# A minibinder along the strand edge of a pilus chaperone

The target is a pili assembly chaperone N-terminal domain-containing protein from *Pseudidiomarina*.

Target sequence: MVGLLCGSALAQDYNVAVEVIDKDEVIASPTLIVKEGEEAAVSVSNTFDLSMTVRKQDAFYAVTTRLKTNQSDISPSLLIKPNEPASVMIGSTGLRLTITDQD

Starting design, a 76-residue minibinder: NPGPDLDGYTMALVPIKVDGKVYLYQYVYDENERVLMKKLIKEVPEEHEEEIERNIDYYMEIAKKEMEKFVAEYEQ

Co-folded model of the target and the binder:
């Protein structure tokens, strides 16, 4: 199987560190490499589905997300400063994100 | 092209479906995930939800301006 390394070596966009929160607890902490303007997704069976698109706009990342958990289906869109943690919580479900340029 | 000052804040647009409608809210959070502001930006019937998605960049521009006002007022 061609490994993640080949994909990572070609992805020159963004590193996205995520904490997925459900019932006020972190249930997963995926890290994604996201190409500018391209949807990226991660899923854990019976736990959550997360998708996102990241675009850089001036001094910010503009991020659209869809997070489905067993309890919630939310679609926050955020503006995030590089390398600064950002959080969105709707009820007990949410995301914590930190994004940097992938060099 | 200066944007709003987001130091210490998170600003998000969140569509919420309730009783056949979709409410697009702007939320502003502090570093402790406490909601500092929640403002309704747009309300549509659920069958028009796609309009919000198609125009999310437009609503984000509105939200950027509201964020500038929030920061100016909150930090005085």
């Amino acid at each position: 199987m061609v490994g993640l390394l080949c994909g990572s070596a070609l992805a020159q966009d963004y590193n996205v560190a995520v904490e997925v929160i459900d019932k006020d607890e972190v249930i997963a902490s995926p890290t994604l490499i996201v190409k500018e303007g391209e949807e990226a997704a991660v899923s854990v069976s019976n736990t959550f589905d997360l998708s996102m698109t990241v675009r850089k706009q001036d001094a910010f990342y503009a991020v659209t997300t869809r997070l489905k958990t067993n309890q919630s289906d939310i679609s926050p869109s955020l503006l995030i400063k590089p390398n600064e943690p950002a959080s969105v919580m709707i009820g007990s479900t949410g995301l914590r994100l930190t994004i940097t340029d992938q060099d | 092209n200066p944007g709003p000052d987001l130091d210490g804040y998170t600003m998000a647009l969140v569509p919420i479906k309730v009783d056949g409608k979709v409410y697009l809210y702007q939320y502003v959070y502090d570093e402790n995930e406490r909601v500092l502001m929640k403002k309704l930006i747009k309300e549509v019937p659920e069958e028009h939800e796609e309009e919000i998605e198609r125009n999310i960049d437009y609503y984000m521009e509105i939200a950027k301006k509201e964020m500038e006002k929030f920061v100016a007022e909150y930090e005085q």

Every structure and every effect on binding described here is computed rather than measured.

The binder lays its first strand alongside a target strand, with a backbone hydrogen bond joining its Leu13 to target Ser77. Binder Met11, Ala12 and Val14 meet a hydrophobic surface that includes target Leu78, Leu79, Val88 and Ile90. The second strand reaches target Val88 through Ile90, while a helix covers target Ser77 through Leu79.

Each candidate makes one or more swaps in the current lead, the best binder design so far.

## p.Leu13Met

Binder Leu13 meets target Ser77 through its backbone. With methionine, predicted affinity is essentially unchanged, and the starting design remains the current lead. The hydrogen bond persists, as expected of a main-chain interaction.

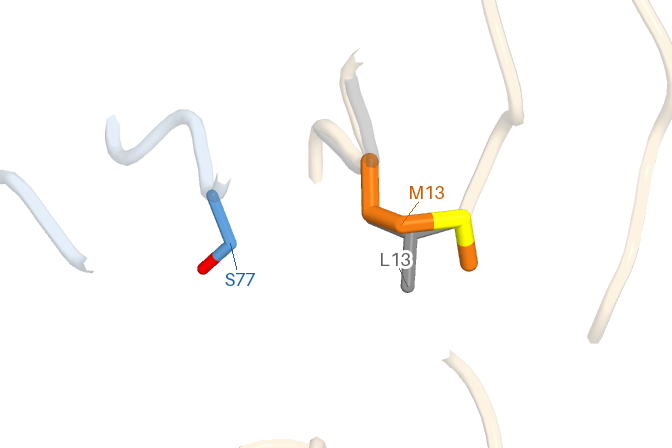
The p.Leu13Met swap beside target Ser77, with the old side chain gray, the new one orange and the target blue. Throughout, dashed lines are the polar contacts of just the one model drawn; only those that persist from model to model count as bonds in the text.

## p.Ile16Glu

Ile16, in the binder's first strand, has no stable target contact. Predicted affinity rises sharply with glutamate, and this candidate becomes the current lead. Glu16 only grazes target Ile90, so the contacts do not explain the gain.

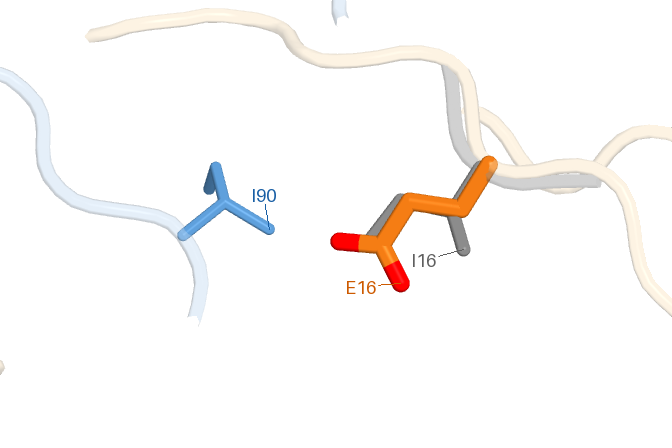
The p.Ile16Glu swap with target Ile90.

## p.Thr10Gln

Thr10, earlier in that strand, rests against target Ala86. The modelled interface deteriorates severely, and the swap is dropped. No reliable binding pose emerges; perhaps a long, flexible amide fits this site poorly.

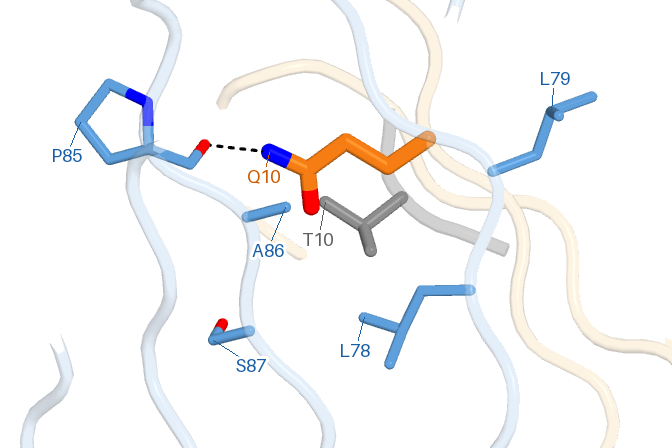
The p.Thr10Gln swap near target Ala86 and Ser87.

## p.Thr10Leu + p.Ala12Trp + p.Tyr27Trp

Binder Thr10 touches target Ala86, Ala12 touches target Leu78 and Val88, and Tyr27 touches target Ile90. This candidate is predicted to bind far more weakly and is discarded. It cannot be placed with confidence. Tryptophan may overfill alanine's space, but no swap is isolated.

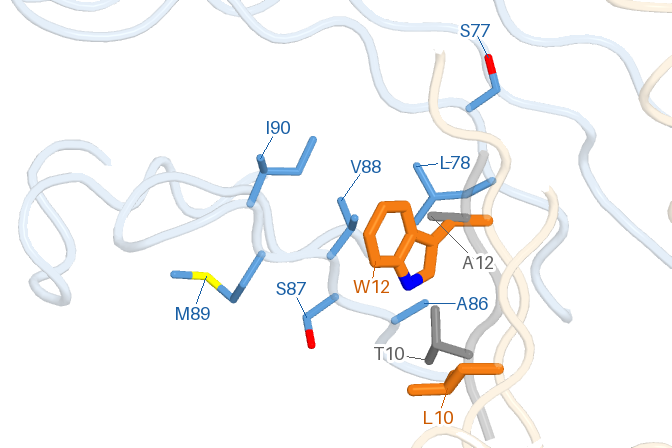
The p.Ala12Trp and p.Thr10Leu swaps among target Leu78, Ala86 and Val88.

## p.Gly8Arg + p.Leu13Tyr + p.Tyr29Ser

The binder's loop residue Gly8 brushes target Glu84, and Leu13 pairs with target Ser77. Its second-strand Tyr29 lies on target Val88 and Met89, hydrogen-bonding to the latter's backbone. Predicted affinity falls, and the current lead stands.

Arg8 finds no lasting partner, Tyr13 keeps the backbone bond, and Ser29 merely skims target Ser87. Losing the ring at position 29 is a plausible cause, although the other swaps may contribute.

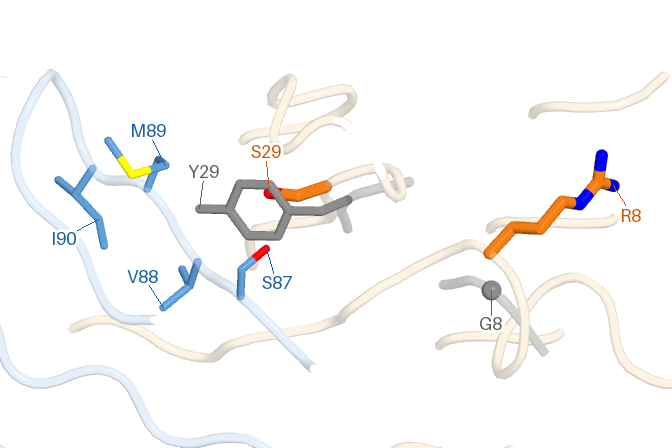
The p.Tyr29Ser and p.Gly8Arg swaps with target Ser87 through Ile90.

## p.Met11Arg + p.Leu13Ser + p.Glu16Gly

Along the binder's first strand, Met11 leans on target Leu79, Leu13 pairs with target Ser77, and Glu16 grazes target Ile90. The predicted effect is strongly negative, and none of the swaps is kept. The pose is uncertain. A charge beside leucine, or a strand loosened by glycine, could be responsible.

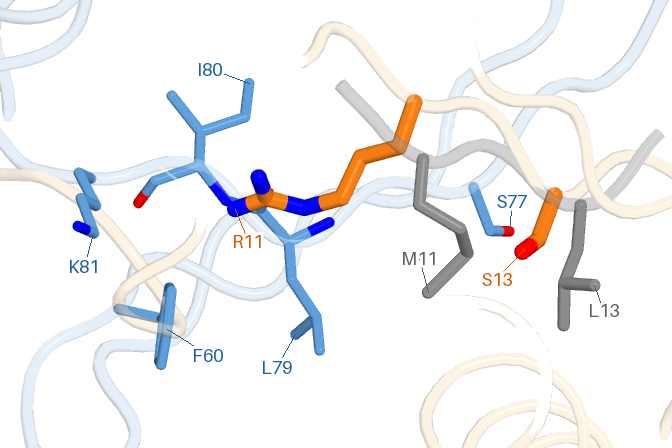
The p.Met11Arg and p.Leu13Ser swaps, superimposed on the earlier design's pose, near target Phe60, Ser77 and Leu79.

## p.Thr10His

Binder Thr10 still contacts only target Ala86. With histidine the modelled interface improves, giving a new current lead. His10 touches target Ile80, Ala86 and Ser87 and hydrogen-bonds to the Ser87 backbone. Binder Met11 gains a backbone bond with target Leu79, and binder Lys64 a salt bridge with target Asp58, though some contacts elsewhere lapse. A flat, polar ring probably combines packing and hydrogen bonding in a way glutamine cannot.

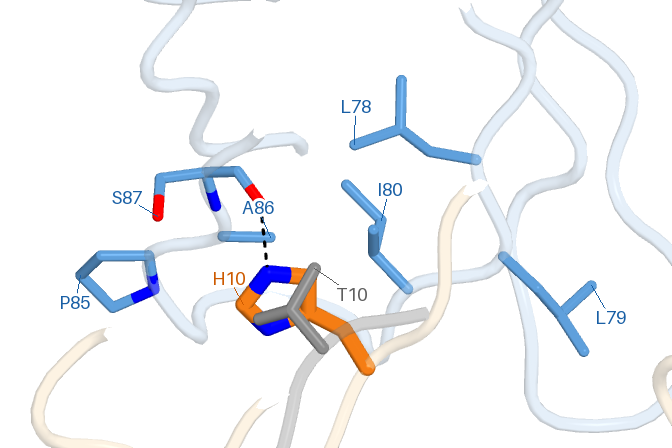
The p.Thr10His swap among target Ile80, Ala86 and Ser87.

## p.Tyr29Asp

Binder Tyr29 now rests on target Ser87 and Val88. Predicted affinity decreases steeply with aspartate, so tyrosine stays. There is no dependable pose, but a short carboxylate seems a poor replacement for a ring that covers valine.

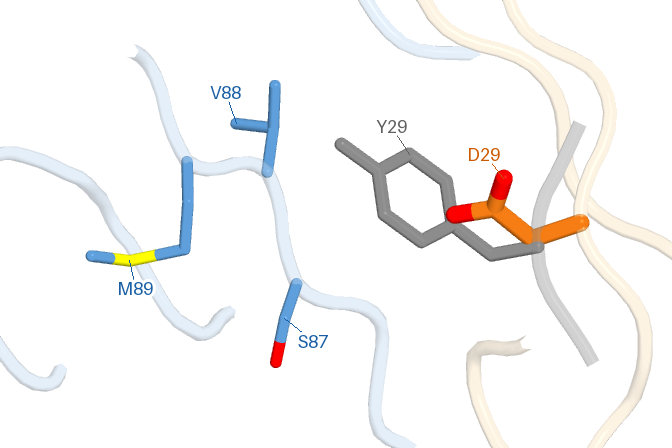
The p.Tyr29Asp swap with target Ser87, Val88 and Met89.

## p.Met11Phe

Binder Met11 both packs against target Leu79 and bonds to its backbone. The predicted effect is roughly neutral, and methionine is retained. Phe11 keeps the packing but loses the hydrogen bond, suggesting that another hydrophobic side chain can serve here without adding anything.

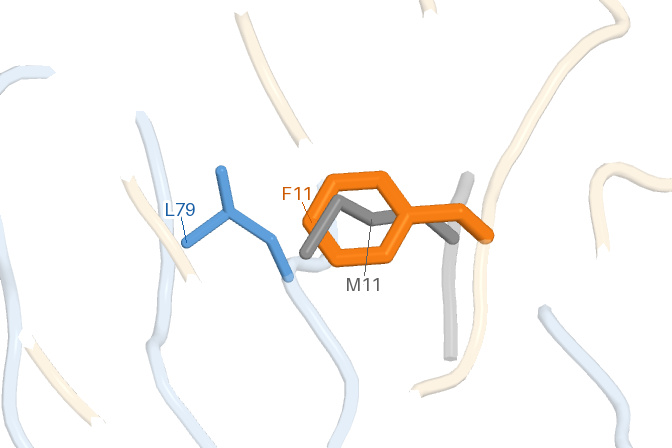
The p.Met11Phe swap beside target Leu79.

## p.Tyr29Glu

Glutamate replaces the binder ring that covers target Ser87 and Val88. Predicted affinity falls a long way, and the current lead is unchanged. Glu29 scarcely reaches target Ser87, and binder His10 loses its packing there. Taken with the aspartate result, this suggests that a longer acid still cannot replace the aromatic surface.

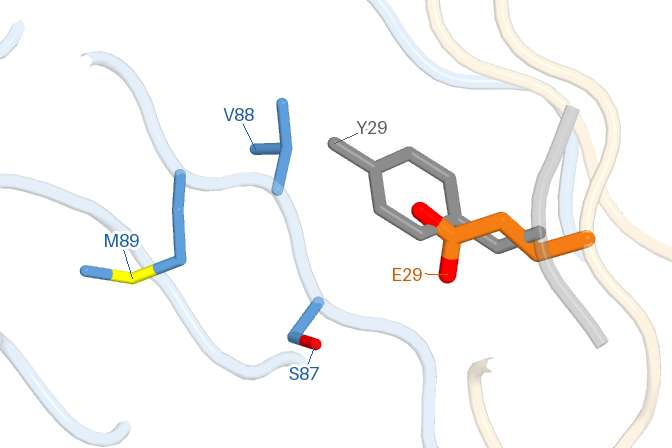
The p.Tyr29Glu swap with target Ser87, Val88 and Met89.

## p.Leu13Phe

Binder Leu13 contributes its backbone bond to target Ser77. The phenylalanine candidate is predicted to bind more weakly and is set aside. Phe13 keeps the bond and adds packing against target Ser77 and Leu79, but binder Ala12 and Met60 both lose target Leu78. The ring may gain its contacts by displacing its neighbors.

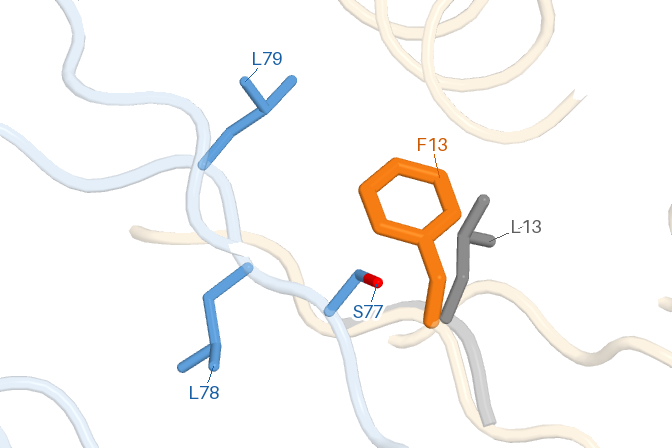
The p.Leu13Phe swap beside target Ser77, Leu78 and Leu79.

## p.His10Asn

Binder His10 sits against target Ile80, Ala86 and Ser87, bonding to the Ser87 backbone. The modelled interface deteriorates greatly with asparagine, so histidine stays. As with glutamine, no trustworthy pose results, which suggests that hydrogen-bonding ability alone is insufficient.

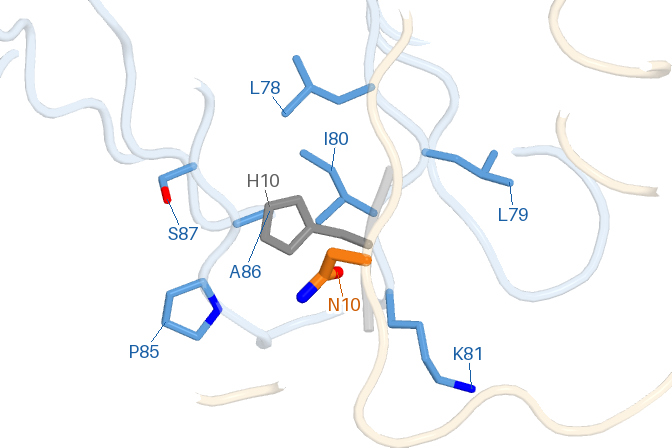
The p.His10Asn swap among target Ile80, Ala86 and Ser87.

## p.Asp5Ser + p.Leu6Ala + p.Leu13Met

In the binder's opening loop, Asp5 brushes target Lys81 and Leu6 rests on target Phe60; binder Leu13 pairs with target Ser77. Predicted affinity holds about level, and the swaps are not adopted. Ser5 makes a backbone hydrogen bond to target Lys81, Ala6 still reaches target Phe60, and Met13 adds packing against target Ser77. Binder Met60 loses target Leu78, so gains and losses may cancel.

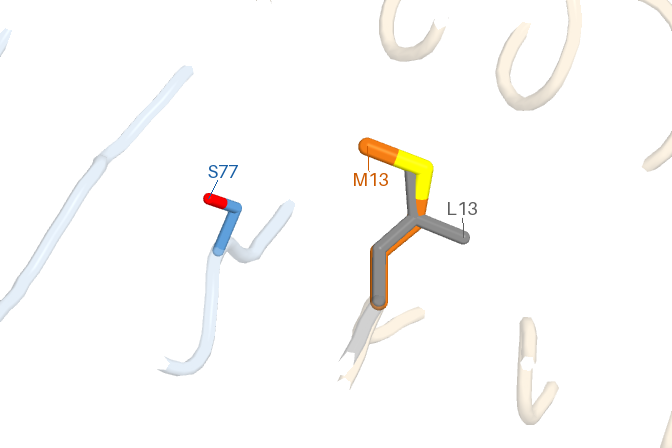
The p.Leu13Met swap with target Ser77.

## p.Leu6Asp + p.Val14Gly + p.Pro15Ala

Binder Leu6 contacts target Phe60, Val14 contacts target Pro76 and Ile90, and Pro15 contacts target Ser75. Predicted affinity decreases drastically, and the candidate is dropped. Its placement is unresolved. All three swaps remove nonpolar surface, a likely cost that cannot be divided among them.

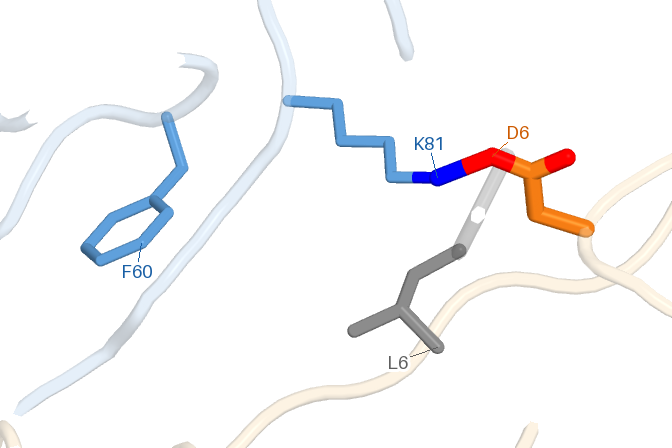
The p.Leu6Asp swap near target Phe60 and Lys81.

## p.Asp5Ser + p.Leu13Met + p.Glu31Lys

Binder Asp5 lightly touches target Lys81, Leu13 bonds to target Ser77, and the binder's loop residue Glu31 has no consistent target partner. This candidate is predicted to bind more tightly and becomes the current lead.

Ser5 forms a backbone hydrogen bond to target Lys81, Met13 preserves the strand pairing, and Lys31 makes no lasting contact. Compared with the earlier candidate carrying Ser5 and Met13, this one retains Leu6 and reverses the charge at position 31. Either difference could matter.

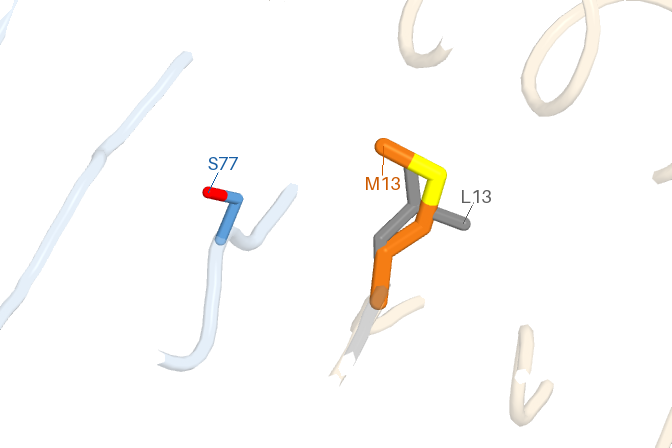
The p.Leu13Met swap next to target Ser77.

## p.Asp7Asn + p.Met11Ile + p.Met60Tyr

Binder Asp7 forms a salt bridge with target Lys81, close to the like charge of target Glu84. Binder Met11 packs and pairs with target Leu79, while Met60, on the helix, spans target Ala62 and Ser77 through Leu79. The predicted effect is heavily negative, and the swaps are rejected. No pose is convincing. A lost salt bridge, branching at position 11 or crowding by tyrosine could each contribute.

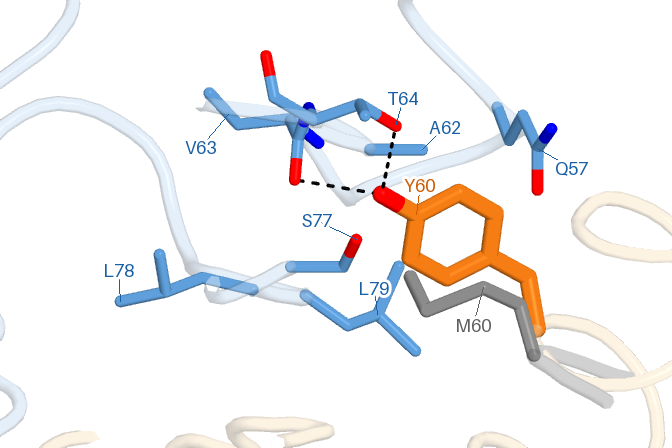
The p.Met60Tyr swap near target Ala62, Ser77, Leu78 and Leu79.

## The resulting design

The best design carries p.Asp5Ser + p.Thr10His + p.Leu13Met + p.Ile16Glu + p.Glu31Lys. It is predicted to bind far more tightly than the starting design, and its interface is modelled with confidence.

Final sequence: NPGPSLDGYHMAMVPEKVDGKVYLYQYVYDKNERVLMKKLIKEVPEEHEEEIERNIDYYMEIAKKEMEKFVAEYEQ

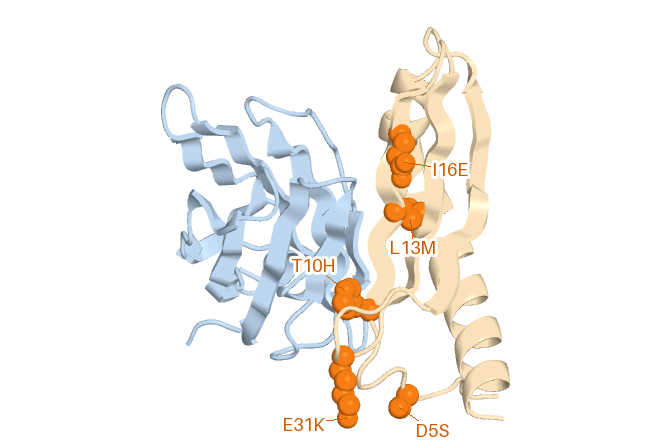
The whole final complex, with the target pale blue, the binder pale orange and side chains that differ from the start as orange spheres.

## What this target wants from a binder

The predictions favor a paired strand, with binder positions 11 and 13 bonded to the backbones of target Leu79 and Ser77. Position 11 accepts methionine or phenylalanine, while position 13 prefers leucine or methionine to a ring. Histidine is the best residue tried at position 10, where it both packs and hydrogen-bonds, and tyrosine is the best at position 29, over target Val88.

Around this core, the favored binder keeps a small Ala12, nonpolar Leu6, Val14, Pro15 and Met60, and salt bridges from Asp7, Glu33 and Lys64 to target Lys81, Arg96 and Asp58, respectively. None of these was tested alone. Glutamate is strongly favored over isoleucine at binder position 16, for reasons the contacts leave open.

The predictions argue against amides at position 10 and acids at position 29. More tentatively, they also disfavor stripping the hydrophobic contacts or crowding positions 12 and 60 with large rings.